# Side-chain swaps in a minibinder for a winged helix-turn-helix regulator

The target is a winged helix-turn-helix transcriptional regulator from Acidithiobacillaceae.

Target sequence: MKKTAPSPDTSVAAETCLVRCFHPLEINRVRKHLKADGVHLAAAADRFKALGNVKRLTILQALRVTELCVCDIAHLLGLSVAATSQQLRQLRSQGWVVTRSDGKMVYCQLSKTAPLRDLDAVLQLLDSTHVSAPHPVPDTELGDADA

Starting binder sequence: SNVSIEELISMIQELIDDIKSGKIKLLQEAFQIYASIVFLFIDIMGLDPGEFDYDDFFDEYLNESLETIIKKLEKMLKKLKKLQ

Backbone model:
Amino acid sequence: MKKTAPSPDTSVAAETCLVRCFHPLEINRVRKHLKADGVHLAAAADRFKALGNVKRLTILQALRVTELCVCDIAHLLGLSVAATSQQLRQLRSQGWVVTRSDGKMVYCQLSKTAPLRDLDAVLQLLDSTHVSAPHPVPDTELGDADA
Amino acid sequence: SNVSIEELISMIQELIDDIKSGKIKLLQEAFQIYASIVFLFIDIMGLDPGEFDYDDFFDEYLNESLETIIKKLEKMLKKLKKLQ
Repeated sequence: MKKTAPSPDTSVAAETCLVRCFHPLEINRVRKHLKADGVHLAAAADRFKALGNVKRLTILQALRVTELCVCDIAHLLGLSVAATSQQLRQLRSQGWVVTRSDGKMVYCQLSKTAPLRDLDAVLQLLDSTHVSAPHPVPDTELGDADA
Repeated sequence: SNVSIEELISMIQELIDDIKSGKIKLLQEAFQIYASIVFLFIDIMGLDPGEFDYDDFFDEYLNESLETIIKKLEKMLKKLKKLQ
């Protein structure tokens, strides 16, 4: 006989904590908290997915210095133009970069609305927990799903 | 994209003409413009990374010549003209 059914009106439900792996009142509190932030969590996950790749972080940090043409970005990354274009399309679709053409060349720059505070927060986190020199990451570890 | 199909066709033809006339003689110079053309072509065609067969000839530019760049540009030109 289980009297721990979720009844939101019972003020004494906390005293039925014999079910140690399931605490209805605490779960309800957590659910209410998550509902308030649920939409933001999906958007945050998408934003962090863009930042979970060393090639994309490299592009973003380089573009903080100056705009760059696609060929120079490919050279900097040690990637083909096609692979570089794929990285840039992902960054552009997620609002990190924009492109402009001068009629001959295409240049990439940071979007004016790029969430640079979030990038800085991630980099500051690494500074507070880092060892002296991170090992360079081989290209075989750049898979987006593995991050 | 901010670049129309007509503008991209013009950019491709101009690079071909500049190579053929000798206005552009260095492979590196031609390839810098070619890289921008490839980016615009991918954007205009609406290709996701897994849908466009880039062929690895984009990845072999160290072994490329001005002639192979022209051949690749002519391929793109044919595909773009079918969209008009």

Every structure here, and every gain, loss or unchanged result, is estimated by computation rather than measured.

## Helix 2 and its surroundings

What does L40Y do on the binder's helix 2, where leucine rests against V106 in a target strand?

It brings a large predicted loss, so the starting design remains the current lead. The variant cannot be placed reliably on the target. Tyrosine's long, rigid ring may not fit the space that leucine fills.

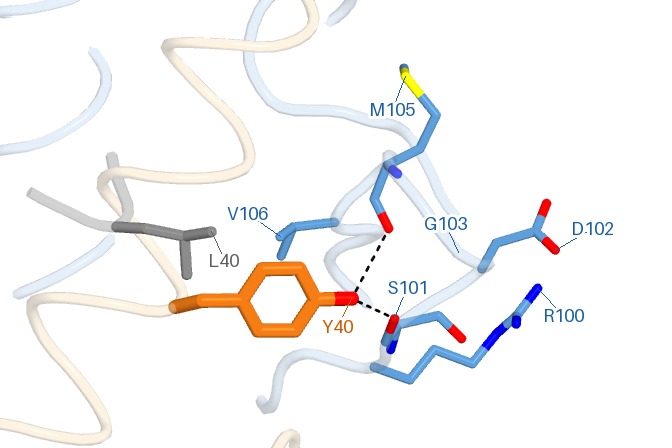
L40Y near target S101, M105 and V106, with the old side chain gray, the new one orange and target residues blue. Only one of the repeated predictions is pictured each time, with dashes for its possible hydrogen bonds; the text goes by what most predictions agree on, which may be fewer bonds.

Binder Q32, also on helix 2, lies against target C71 and M105. How does Q32I fare?

This swap is expected to hurt badly, and no dependable binding arrangement emerges. A hydrophobic residue might seem to suit these sulfur-containing neighbors, but isoleucine branches close to the backbone and may crowd them.

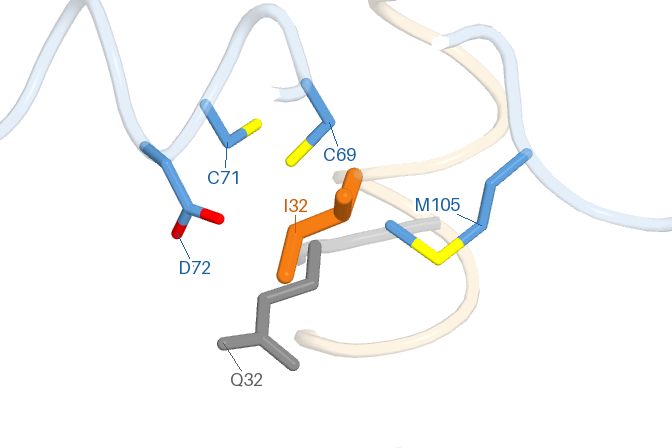
Q32I with target C69, C71, D72 and M105.

Back at the leucine touching target V106, what comes of L40F?

The predicted loss is large, and the binder's position is uncertain. Phenylalanine lacks tyrosine's hydroxyl yet also fares poorly, which points to the ring's bulk or shape as the likely problem.

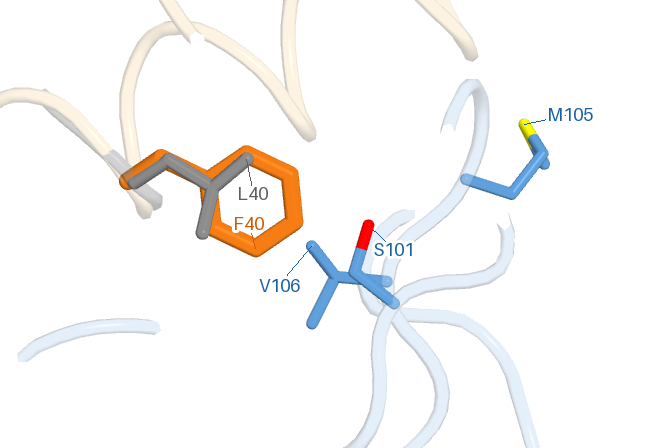
L40F, overlaid on the earlier design's pose, with target S101, M105 and V106.

How does Q32L compare with the glutamine that meets target C71 and M105?

It is expected to hurt greatly, leaving no trustworthy model of the complex. Leucine branches farther out than isoleucine, so moving the branch is not enough. Both may be too wide for this spot.

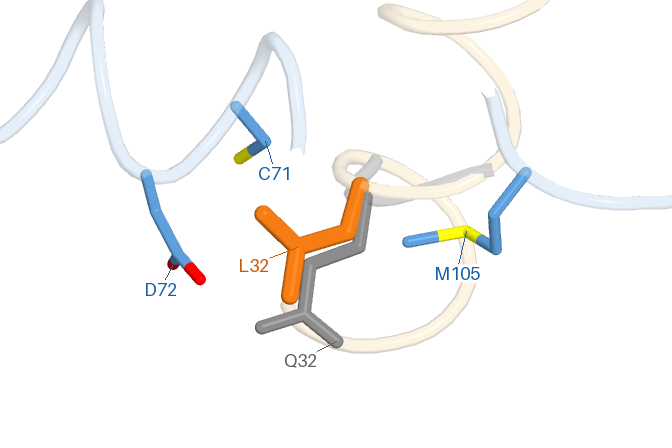
Q32L, overlaid on the earlier design's pose, with target C71, D72 and M105.

In the binder's N-terminal loop, V3 only grazes target S101. What is the effect of V3H?

A large predicted loss follows, with no reliable placement of the binder. Histidine is bigger and more polar than valine, but such a faint original contact does not explain the size of the effect.

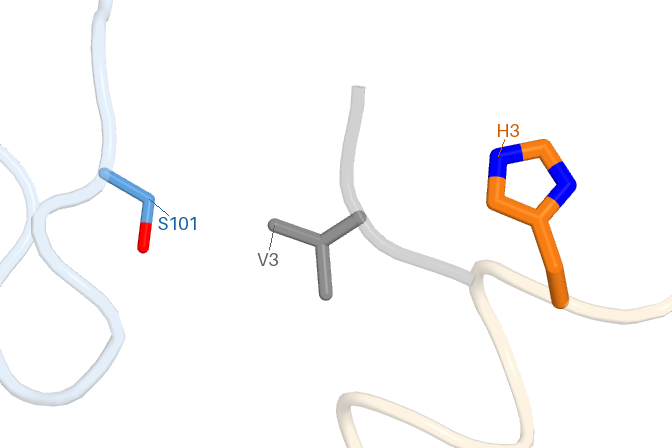
V3H, overlaid on the earlier design's pose, with target S101.

Binder F39 reaches from helix 2 to target V70, S85, L88, T99 and V106. What happens with F39L?

The design suffers a large predicted loss, and its docking becomes uncertain. Phenylalanine spans a largely hydrophobic pocket between the target's helices and strands, which the smaller leucine probably cannot fill.

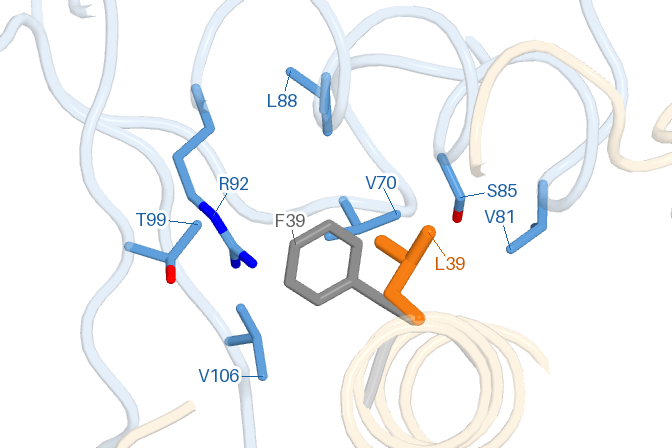
F39L, overlaid on the earlier design's pose, with target V70, V81, S85, L88, R92, T99 and V106.

What about Q32A, which shortens the side chain facing target C71 and M105 to a methyl group?

This is a large predicted gain, and the design becomes the current lead. Alanine keeps both contacts. Farther along, binder I42 now touches target R89, and that arginine's salt bridge passes from binder D48 to D43. Given the results with glutamine, isoleucine and leucine, a small side chain probably lets helix 2 sit more snugly.

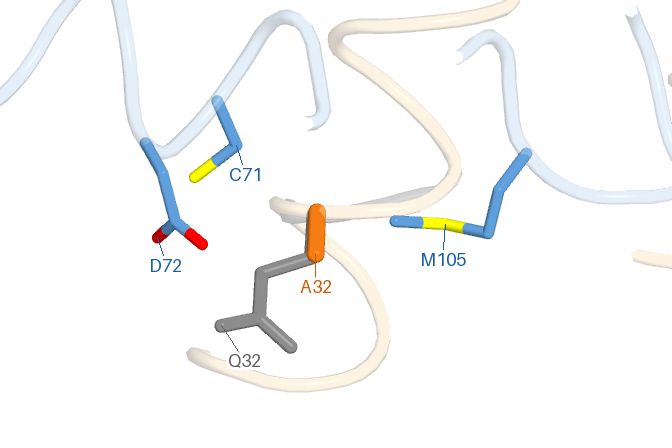
Q32A with target C71, D72 and M105.

Binder S36 nestles against target M105 and V106 and hydrogen-bonds to the V106 backbone. With A32 in place, what does S36E do?

It is expected to hurt severely, and no convincing complex is found. Glutamate probably forfeits serine's short-range hydrogen bond while forcing a long, charged group into a tight space.

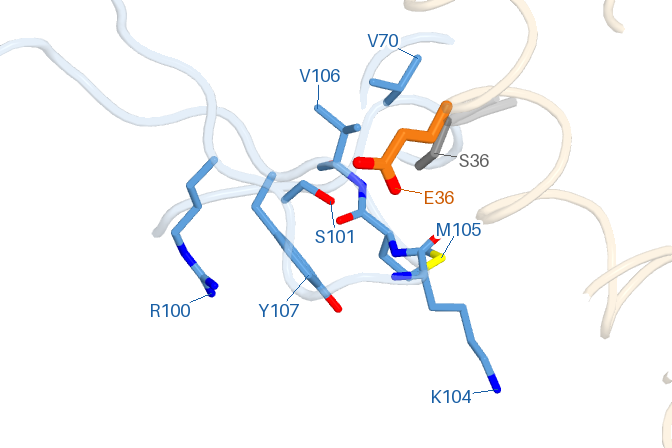
S36E, overlaid on the earlier design's pose, with target V70, S101, K104, M105 and V106.

In the current lead, binder D43 forms salt bridges with target R89 and R92. How does D43L turn out?

The result is a large predicted loss, with the binding geometry unresolved. Leucine resembles aspartate in shape but has no charge, so the likely cost is leaving both arginines without their acidic partner.

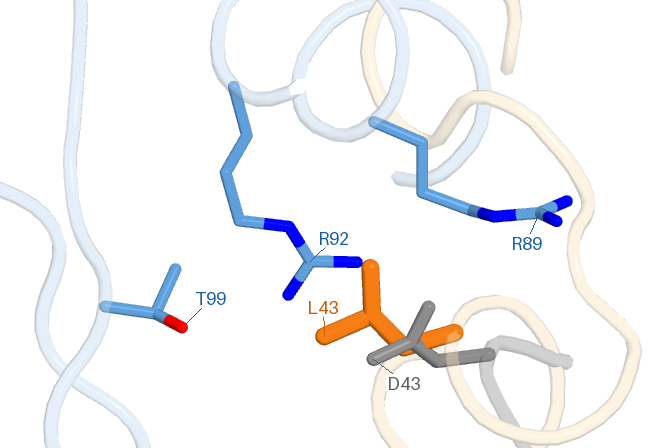
D43L, overlaid on the earlier design's pose, with target R89, R92 and T99.

Binder L40 still contacts target V106. What does L40Y do now that the current lead carries A32?

Once more the predicted loss is large and the binder has no reliable placement. Trimming position 32 apparently makes no room for a ring at position 40.

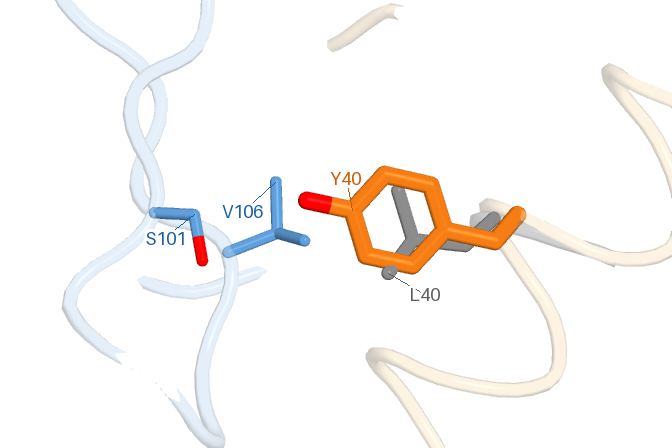
L40Y with target S101 and V106.

## The flanking loops and helix 1

G46, in the binder loop after helix 2, just brushes target R89. What follows from G46S?

The swap is expected to help, and this design, carrying A32 and S46, becomes the current lead. Serine also only brushes R89, but contacts shift elsewhere. Binder A35 now meets target V70, and binder F39 meets R89. Binder I42 leaves R89, the L47 backbone loses its hydrogen bond to that arginine, and binder P49 leaves target Q86. Serine is less flexible than glycine and may adjust the loop so that helix 2 seats better.

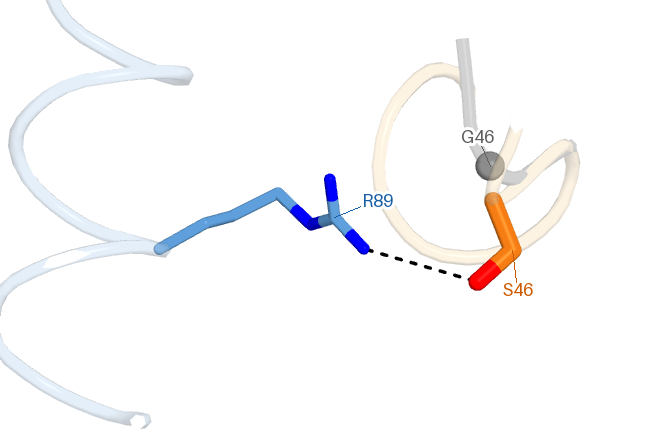
G46S with target R89.

On binder helix 1, M11 leans on the target's loop residues G103 and K104. What is the result of M11A?

It produces a large predicted loss, and the modelled complex is no longer dependable. Alanine probably cannot reach the loop that methionine's long, flexible side chain covers.

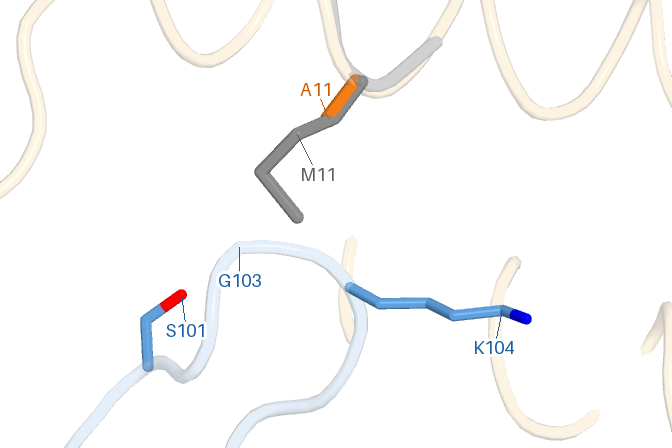
M11A, overlaid on the earlier design's pose, with target S101, G103 and K104.

Near the binder's N-terminus, N2 has no lasting contact with the target. How does N2D compare?

The prediction is essentially unchanged, and the current lead keeps N2. Aspartate only skims target T99, so its added charge seems to have little to act on.

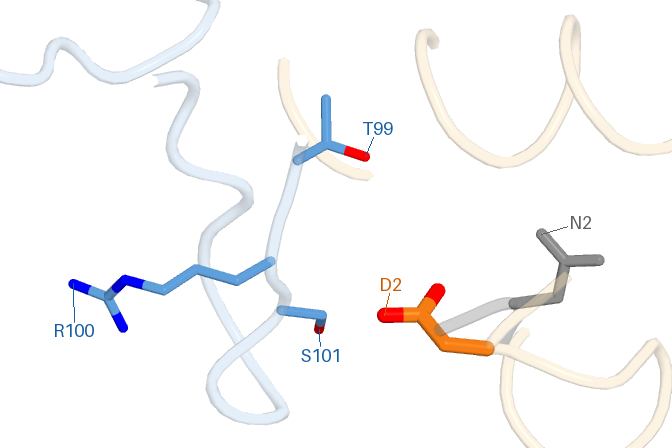
N2D with target T99, R100 and S101.

## Along helix 2

Binder F31 covers target C71 and V81. What does F31K bring?

It brings a predicted loss. Lysine makes no consistent target contact, and the binder's A35–V70, F39–R89 and E60–S80 contacts with the target disappear. Meanwhile, the binder's L47 backbone hydrogen-bonds to target Q86 and R89, and binder P49 returns to Q86. These additions apparently cannot make up for replacing a ring on a nonpolar patch with a charged chain.

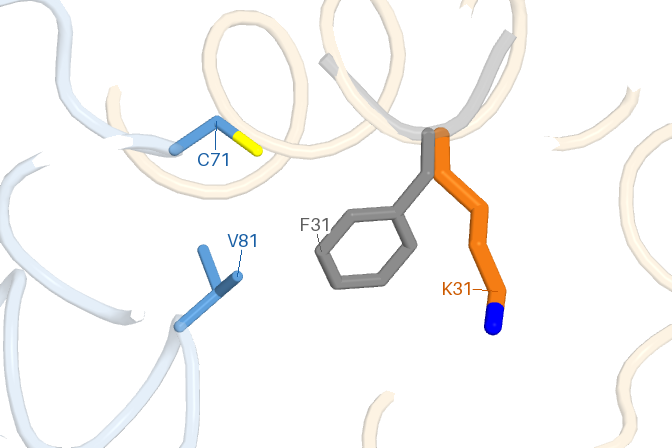
F31K with target C71 and V81.

In the current lead, binder I42 sits against target A82. What happens when I42V removes one carbon?

The swap is expected to hurt substantially. Valine touches target S85 instead, and binder F39 loses target R89, although the binder regains its L47 backbone hydrogen bond to R89 and its P49 contact with target Q86. Isoleucine's extra reach may help hold helix 2 in register against the target helix.

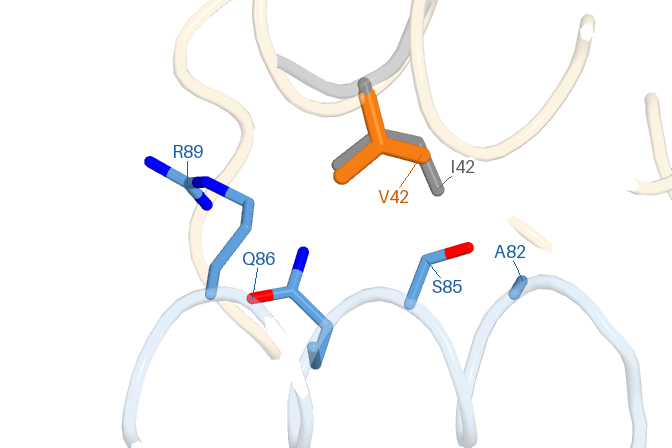
I42V with target A82, S85, Q86 and R89.

Binder E29, on helix 2, makes no persistent contact with the target. What is the effect of E29A?

The outcome is a predicted loss, so E29 stays. Alanine makes no persistent contact either, and the contacts leave this result unexplained.

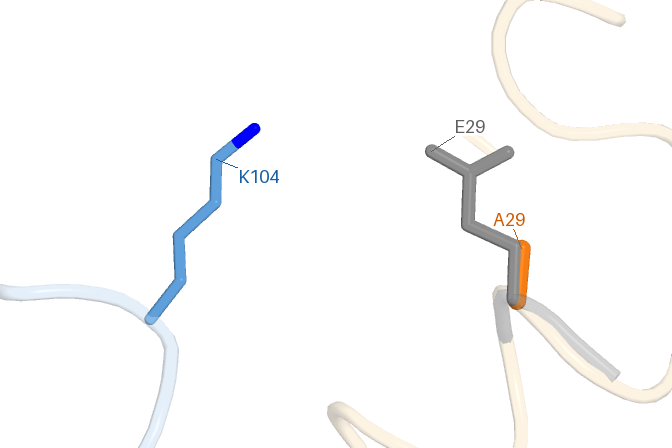
E29A with target K104.

## What this target wants from a binder

The best design overall combines Q32A and G46S. It shows a large predicted gain over the start and has a confidently modelled interface.

Final binder sequence: SNVSIEELISMIQELIDDIKSGKIKLLQEAFAIYASIVFLFIDIMSLDPGEFDYDDFFDEYLNESLETIIKKLEKMLKKLKKLQ

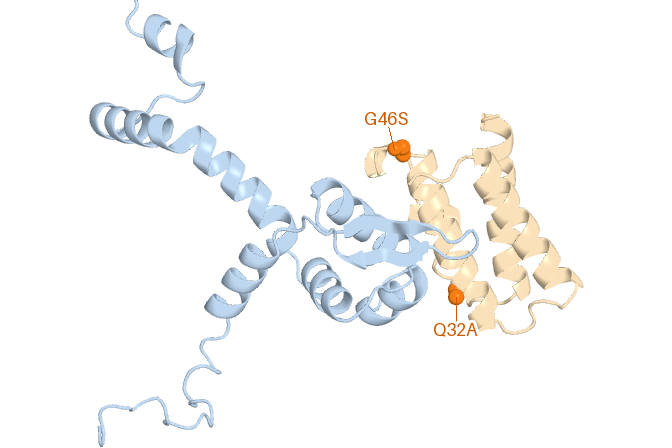
The whole final complex, with the target pale blue, the binder pale orange and the side chains that differ from the start as orange spheres.

The predictions favor an interface carried by binder helix 2, with hydrophobic side chains matched closely to the available space. Binder F39 fills the pocket around target V70, L88 and V106, while binder F31 covers target C71 and V81. Binder L40 meets target V106, and binder I42 reaches target A82. From helix 1, the long M11 side chain rests on the target's G103–K104 loop.

Where the chains come close, the predictions favor small binder residues: alanine at 32 against target C71 and M105, and serine at 36 for its hydrogen bond to the target's V106 backbone. They also favor an acidic residue at binder 43, facing target R89 and R92, and serine over glycine at binder 46.

In the binder, the swaps expected to hurt are branched side chains at 32, aromatic rings at 40, charged replacements at 31 or 36, removal of the charge at 43, and smaller residues at 11, 39 or 42. The predictions also favor keeping binder V3 and E29, even though they make little or no contact with the target.